User: What is the target, and where does the binder sit?

Reply: The target is a tail fiber assembly protein. The site spans a small region of strands, a proline-rich loop and helices carrying many charged side chains.

User: The target sequence is: MKMHYYKDENNGVWGYDEDQVAAGIVRDGLIEITEKEADKLLAPPPPTKEQLVENAESKKQRLMAEATVMIDTLQGAIDFEMATDEEVKSLKEWKKYRIMLNRVDASKAPDIEWPVKP
The starting minibinder, 91 residues long, is: QPFSALIAFQFPADEPGRAELYYILRKGRGKMLTDEQLRRALEALRAGDLDALKAVFEEVQREHPDDEAVQDRADQAINLIKRIARELAAQ

This is the structural model for those sequences.
């Protein structure tokens, strides 16, 4: 389905589909614009430093939780003597990753070097 | 349901949080959001139901555990929702 975009005198964006255009319901006084121009008018401002730090904190917490689940799973295989050599190696990699991840300082966003997930 | 109804309205400049969330949802169509998830999210946004909107993004995160781009985009949306909720509570 193709959308047709327009702007008003206050740079408000109006979107209509082909059926709406054919029905003649497009408001008078609108200027047709491209989808790219519509996206530019609708695009949010760049994130603030506070937002970048907040997003980095969320990412750190999510990655920490994932690492903990992986470590608990692999440790369980070792505890029951069911672990392959690859799982033992993987456990060491995930533990190292979690150590490095815990040291990430989200307040330095966006200048963060994230550790590589195993 | 046709997606034409999801786009055919004005985005007022004086509601920047709602416009930003709509922009995120529109760009997520067919990438991280199914058509059903998009419909639910747009209904939640129109109704001002920030908890329902957040739940859609949390659902997306659960469905794409290994897609870091999806995880990052969903985190950003959830943090924006939380900021909007804090601003409303402060009024």
């Amino acid at each position: 389905m193709k959308m047709h975009y327009y702007k008003d005198e206050n740079n408000g964006v109006w979107g209509y589909d082909e059926d709406q255009v054919a029905a003649g319901i497009v408001r008078d006084g609108l200027i047709e614009i491209t989808e790219k121009e519509a996206d530019k008018l609708l695009a949010p401002p760049p994130p603030t430093k506070e937002q970048l730090v907040e997003n980095a904190e969320s990412k750190k917490q999510r990655l920490m939780a994932e690492a903990t689940v992986m470590i608990d799973t692999l440790q369980g295989a070792i505890d029951f003597e069911m672990a392959t050599d690859e799982e033992v190696k993987s456990l060491k990699e995930w533990k190292k990753y979690r150590i490095m991840l815990n040291r990430v300082d989200a307040s330095k966003a966006p200048d963060i070097e994230w550790p590589v997930k195993p | 349901q046709p997606f034409s109804a999801l786009i055919a309205f004005q985005f007022p400049a004086d509601e920047p949080g709602r416009a930003e969330l709509y922009y995120i949802l529109r760009k997520g169509r067919g990438k991280m959001l199914t058509d059903e998830q998009l419909r639910r999210a747009l209904e939640a946004l129109r109704a001002g139901d920030l908890d329902a909107l957040k739940a859609v993004f949390e659902e997306v995160q659960r469905e794409h555990p290994d897609d870091e781009a999806v995880q990052d985009r969903a985190d950003q949306a959830i943090n924006l929702i939380k900021r909007i909720a804090r601003e409303l509570a402060a009024q």
How is each design judged?

Reply: Each is compared with the parent, the best design so far. All structures and outcomes come from computation rather than experiment.

User: Is the design with N79K and R83T expected to keep, gain or lose binding?

Reply: It is predicted to lose a great deal. In the parent, binder Asn79 hydrogen-bonds to target Asn55 and Ser58, while binder Arg83 forms salt bridges with target Glu50 and Glu54. The variant cannot be placed reliably. Lysine may fit the short hydrogen bonds poorly, and threonine has no charge to offer the glutamates, so either could be responsible. The parent stays.

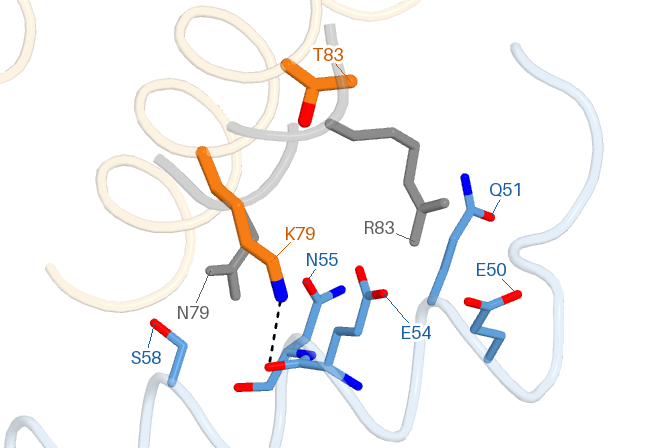
N79K and R83T near target Glu50, Glu54, Asn55 and Ser58, with old side chains gray, new ones orange and target residues blue. Here and below, any dashes link polar atoms that lie close in one sampled model; only those that persist from model to model count as bonds in the text.

User: Characterise the binding outcome of K27Y, D66S and D75Y.

Reply: Predicted binding is severely impaired, and the mutations are dropped. Tyrosines replace binder Lys27 and Asp75, which form salt bridges with target Asp39 and Arg62 respectively. Losing those pairs may outweigh any relief from removing binder Asp66 near the like-charged target Glu66, but there is no dependable model of the new complex.

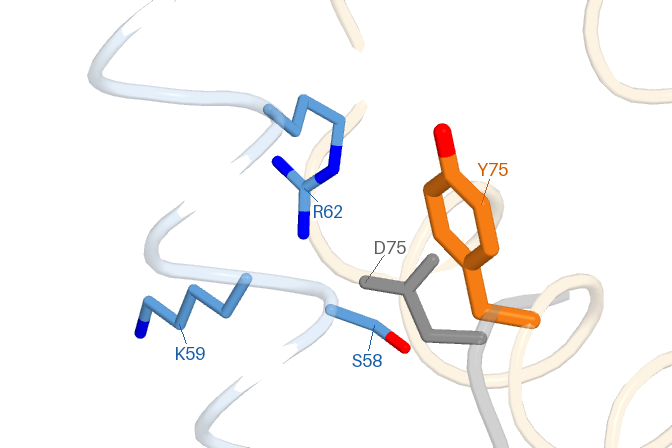
D75Y with target Ser58, Lys59 and Arg62.

User: What is the net effect of S4I?

Reply: No net effect is predicted. Neither serine nor isoleucine at this binder loop position holds a steady contact with the target, and the parent keeps serine.

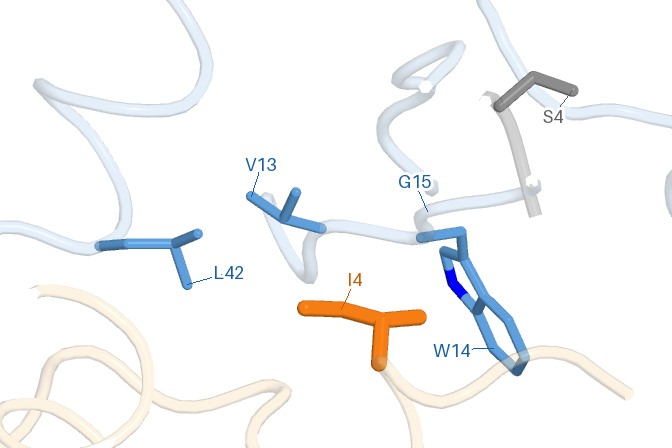
S4I with target Val13, Trp14, Gly15 and Leu42, the old binder overlaid on the new pose.

User: Is binding impaired by F9N, Q10K and D75E?

Reply: No, it is predicted to be enhanced. In the binder loop, Gln10 has no stable partner, whereas Lys10 forms a salt bridge with target Asp8 and lies against target Trp14. Binder Asn9, like the phenylalanine before it, only grazes the target in this model. On binder helix 4, Glu75 keeps aspartate's salt bridge to target Arg62 and also packs against that arginine, plausibly through its longer reach. No mutation can take sole credit, and all three enter the parent.

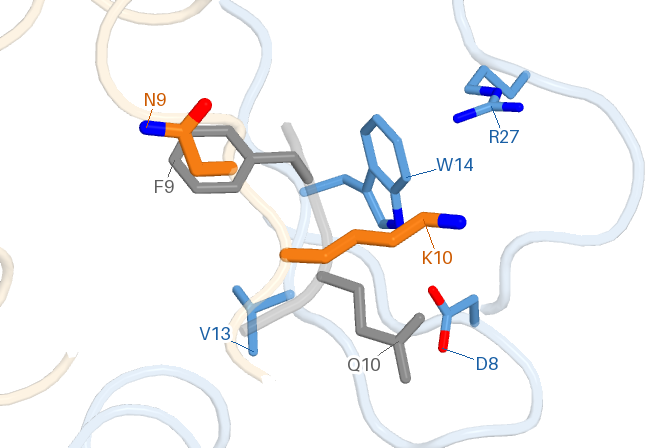
F9N and Q10K with target Asp8, Val13, Trp14 and Arg27, the old binder overlaid on the new pose.

User: Classify the effect of I7E and L80I on affinity: enhancing, neutral or detrimental?

Reply: Neutral, as modelled. Binder Ile7 rests on target Met3, while Glu7 merely brushes target Trp14. On binder helix 4, Ile80 loses leucine's faint contact with target Gln51. These contacts seem to matter little, and neither mutation is kept.

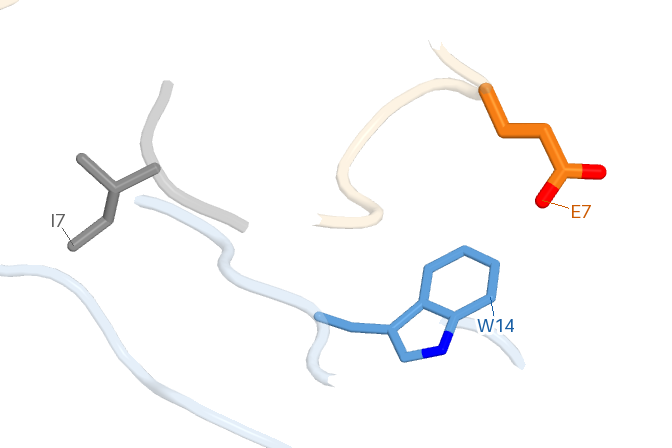
I7E with target Trp14, the old binder overlaid on the new pose.

User: Should I expect I7P to keep, gain or lose binding?

Reply: A gain is expected. Binder Pro7 packs against target Trp14, where isoleucine leans on target Met3, although binder Ser4 loses contact with target Asp17. Proline rings sit well on aromatic faces, and this one may also stiffen the loop. This design becomes the parent.

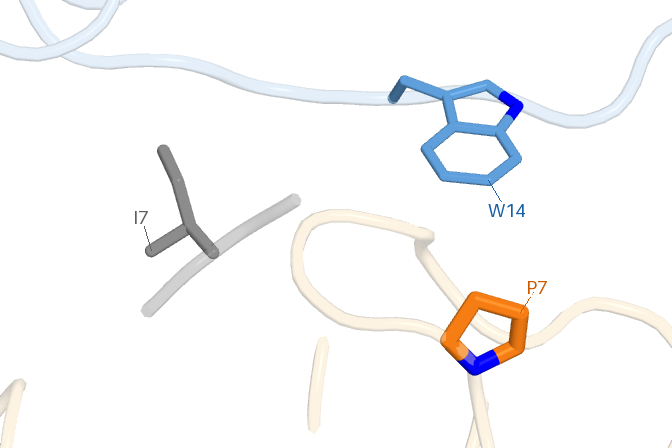
I7P with target Trp14, the old binder overlaid on the new pose.

User: Characterise the binding outcome of I84T.

Reply: Predicted binding improves, and the mutation is carried forward. Neither side chain at this position in binder helix 4 consistently touches the target, so the contacts do not explain the gain.

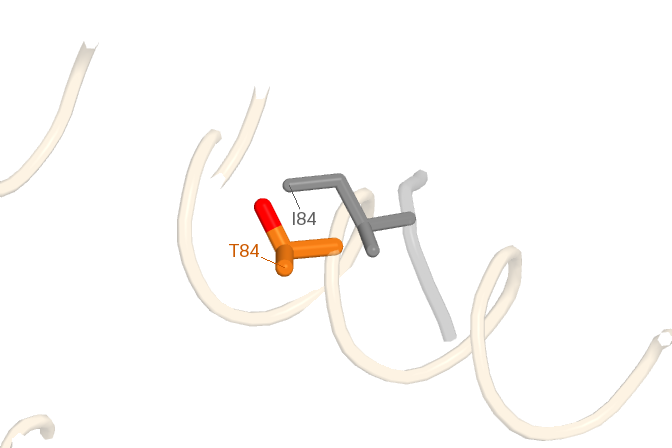
I84T, with no target residue close enough to draw.

User: What is the net effect of giving the parent A8V, D72P and R86Y?

Reply: A large net loss is predicted, so the parent stands. Binder Ala8 only skims target Trp14, but binder Asp72 forms salt bridges with target Lys59 and Arg62, and binder Arg86 with target Glu54. The variant has no trustworthy placement. Both charges are gone and proline could distort helix 4, though these possible causes cannot be separated.

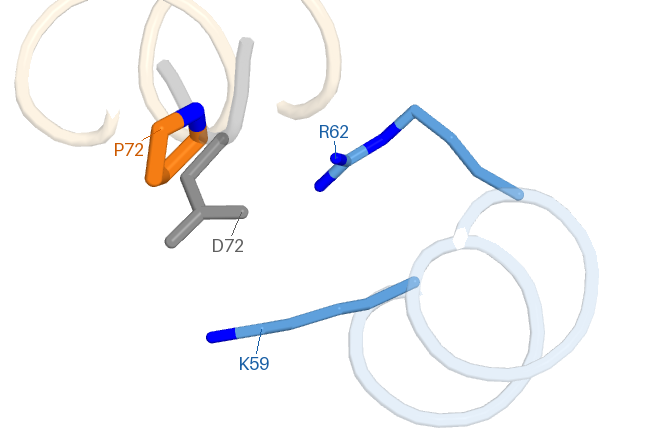
D72P with target Lys59 and Arg62, the variant overlaid on the earlier design's pose.

User: Is binding impaired by E20A and R86P?

Reply: Yes, greatly, according to the prediction. On binder helix 1, Ala20 still packs against target Pro44, as glutamate does, but binder Pro86 loses the salt bridge to target Glu54. The binder shifts, and its Asn9, which in the current parent engages target Gly15, Tyr16 and Gln20, loses contacts with each. Proline in helix 4 is the likelier cause, though it is not tested alone. Neither mutation is kept.

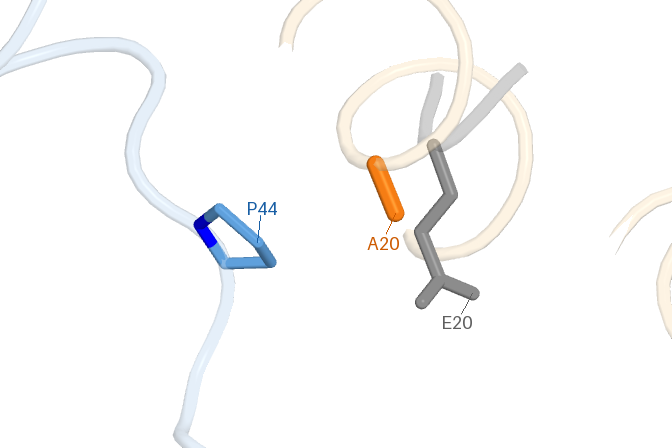
E20A with target Pro44.

User: Are L38V and Q61K together enhancing, neutral or detrimental?

Reply: Enhancing, by prediction. Binder position 38, in helix 2, has no regular target contact before or after, and binder Lys61, in helix 3, gives up glutamine's light touch on target Arg62. Elsewhere, binder Arg83 gains a salt bridge to target Glu50, while binder Glu75 loses a hydrogen bond to the backbone of target Lys59. The benefit may be indirect. Both mutations join the parent.

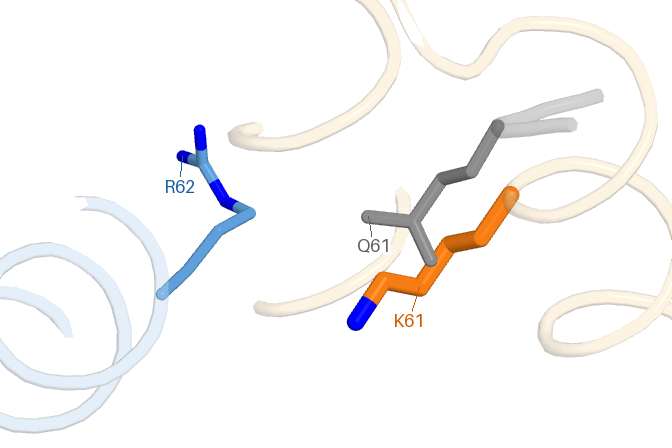
Q61K with target Arg62.

User: Is the design with N9P and E75D likely to keep, gain or lose binding?

Reply: It is expected to lose heavily. Binder Asn9 hydrogen-bonds to target Gln20 and the backbone of target Gly15, and packs against target Tyr16. Proline, which has no hydrogen-bond donor, only grazes target Val13. Nearby, binder Pro7 leaves target Trp14, and binder Phe11 loses its backbone bond to target Val13. Binder Asp75 keeps the salt bridge to target Arg62 but not the packing. Both mutations may contribute, and the parent stays.

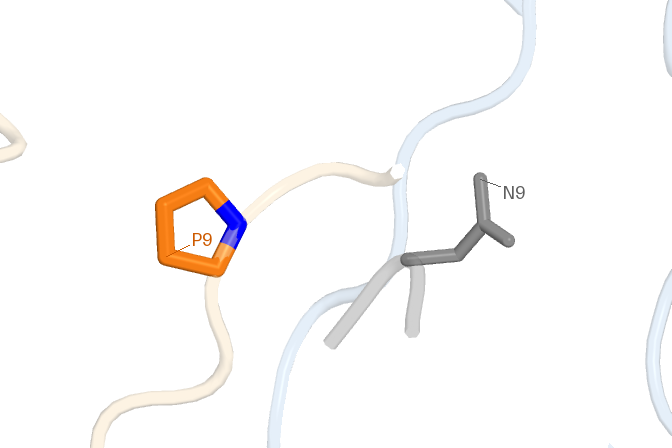
N9P, with the old binder overlaid on the new pose and no target residue close enough to draw.

User: Characterise the binding outcome of N9F and K10A.

Reply: Modelled binding is impaired. Binder Phe9 skims the target strand without asparagine's hydrogen bonds. Binder Ala10 still touches target Trp14 but cannot pair with target Asp8. The pose moves, and binder Phe11 loses its packing on target Tyr5, Val13 and Trp14, suggesting that the polar contacts help seat the loop. The design is set aside.

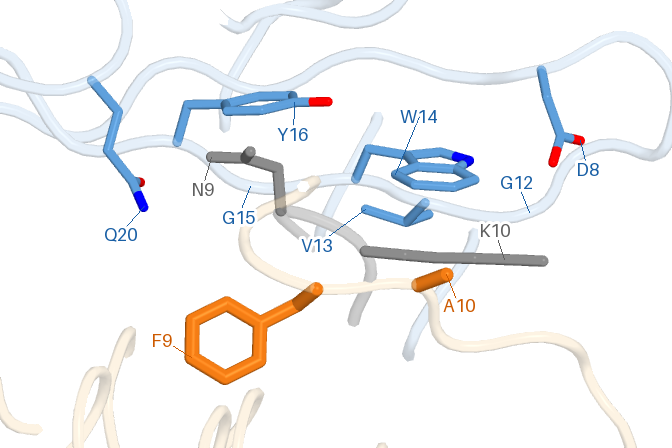
N9F and K10A with target Asp8, Val13, Trp14, Gly15, Tyr16 and Gln20.

User: What is the net effect of L53A?

Reply: A net loss is predicted, so leucine stays. Neither residue at this position in binder helix 3 has a lasting target contact, yet binder Pro7 comes off target Trp14. The smaller side chain might loosen the binder's own fold, but the contacts do not establish that.

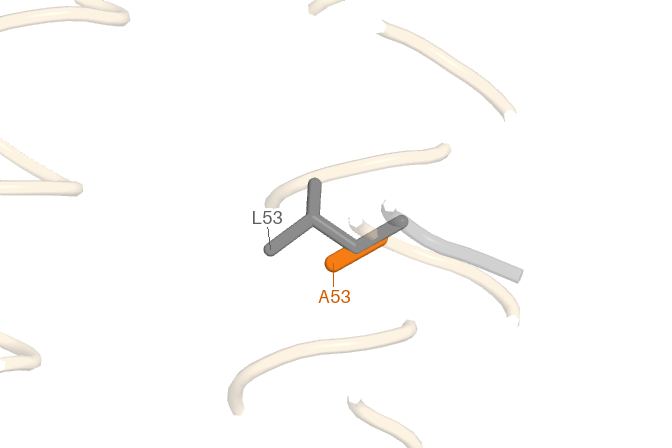
L53A, with no target residue near enough to show.

User: Is binding impaired by K10E, R26K and E75D?

Reply: Yes, it is predicted to be impaired. Binder Glu10 stays on target Trp14 but loses the salt bridge to target Asp8, whose charge it now shares. Binder Asp75 again keeps only its salt bridge. On helix 1, binder Lys26 retains arginine's pairing with target Asp39, adds one with target Glu35, and packs against target Tyr5 and Leu42. However, the binder shifts and its Asn9 loses contacts with target Gly15, Tyr16 and Gln20. The losses seem to outweigh the gains, and the parent is retained.

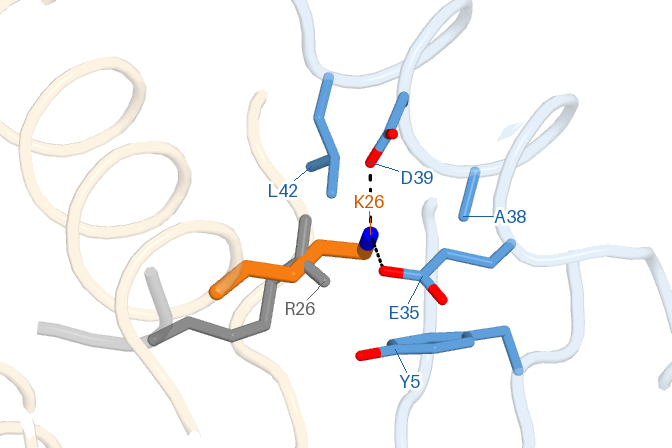
R26K with target Tyr5, Glu35, Asp39 and Leu42.

User: Classify N9Y: enhancing, neutral or detrimental?

Reply: Detrimental, as computed. Binder Tyr9 only brushes target Val13, Trp14 and Gly15, asparagine's hydrogen bonds disappear, and binder Pro7 loses its packing on target Trp14. This mutation isolates position 9 and suggests that a compact amide suits the strand better than a bulky ring. Asparagine stays.

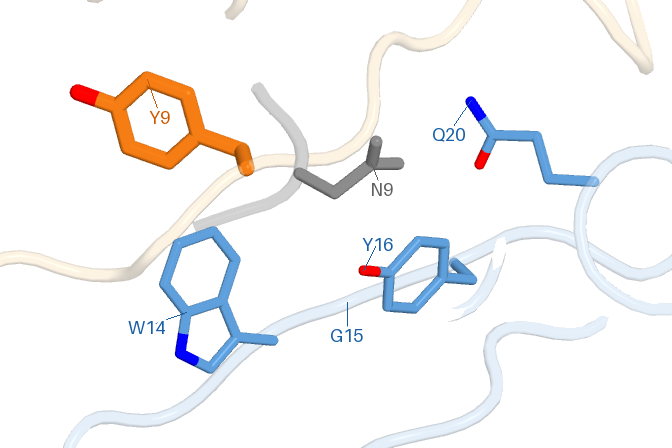
N9Y with target Trp14, Gly15, Tyr16 and Gln20.

User: Would the design with E20I and E63D keep, gain or lose binding?

Reply: It is predicted to gain, and becomes the parent. Binder positions 20 and 23 stop packing against target Pro44, and binder position 63, in helix 3, has no steady partner either way. Instead, binder Glu15 meets target Pro45, while binder Arg18 packs against target Leu42 and hydrogen-bonds to the backbone of target Ala43. Helix 1 may sit better along this loop, though which mutation is responsible is unclear.

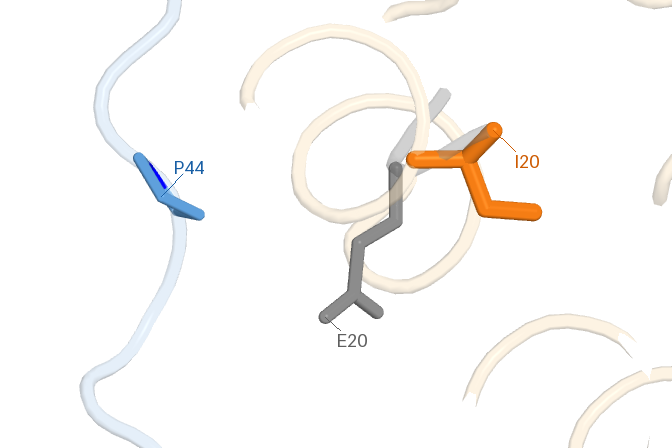
E20I with target Pro44.

User: Which design is best overall?

Reply: The best carries I7P, F9N, Q10K, E20I, L38V, Q61K, E63D, D75E and I84T. Its interface is confidently modelled, and its predicted binding is far better than that of the start. Its sequence is: QPFSALPANKFPADEPGRAILYYILRKGRGKMLTDEQVRRALEALRAGDLDALKAVFEEVKRDHPDDEAVQDRAEQAINLIKRTARELAAQ

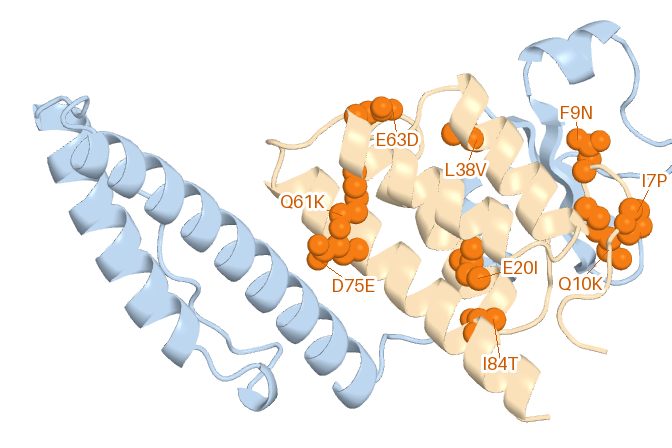
The whole final complex, with the target pale blue, the binder pale orange and side chains that differ from the start as orange spheres.

User: What does this target want from a binder?

Reply: The predictions favor a binder loop fitted along the target strand from Val13 to Tyr16. Single mutations support proline at binder position 7, against target Trp14, and a small hydrogen-bonding asparagine at 9. Beside them, positive Lys10 pairs with target Asp8, and the binder's aromatic Phe11 packs among target Tyr5, Trp14 and Leu42.

They also favor complementary charges on binder helix 4. Acidic Glu68, Asp72 and Glu75 face the patch around target Arg62, while the binder's basic Arg83 and Arg86 face the patch formed by target Glu50 and Glu54. Between them, binder Asn79 hydrogen-bonds to target Asn55 and Ser58. Elsewhere, binder Arg26 and Arg29 meet the acidic surface around target Glu35, and binder Arg18 holds the backbone of target Ala43. These preferences rest on modelled contacts and combined mutations, so they are less certain individually.

The predictions argue against proline or aromatic rings at binder position 9, and against shrinking binder Leu53 to alanine. Designs that remove the positive charge at binder position 10, strip helix 4 of its salt bridges or put proline into that helix also fare worse in the models.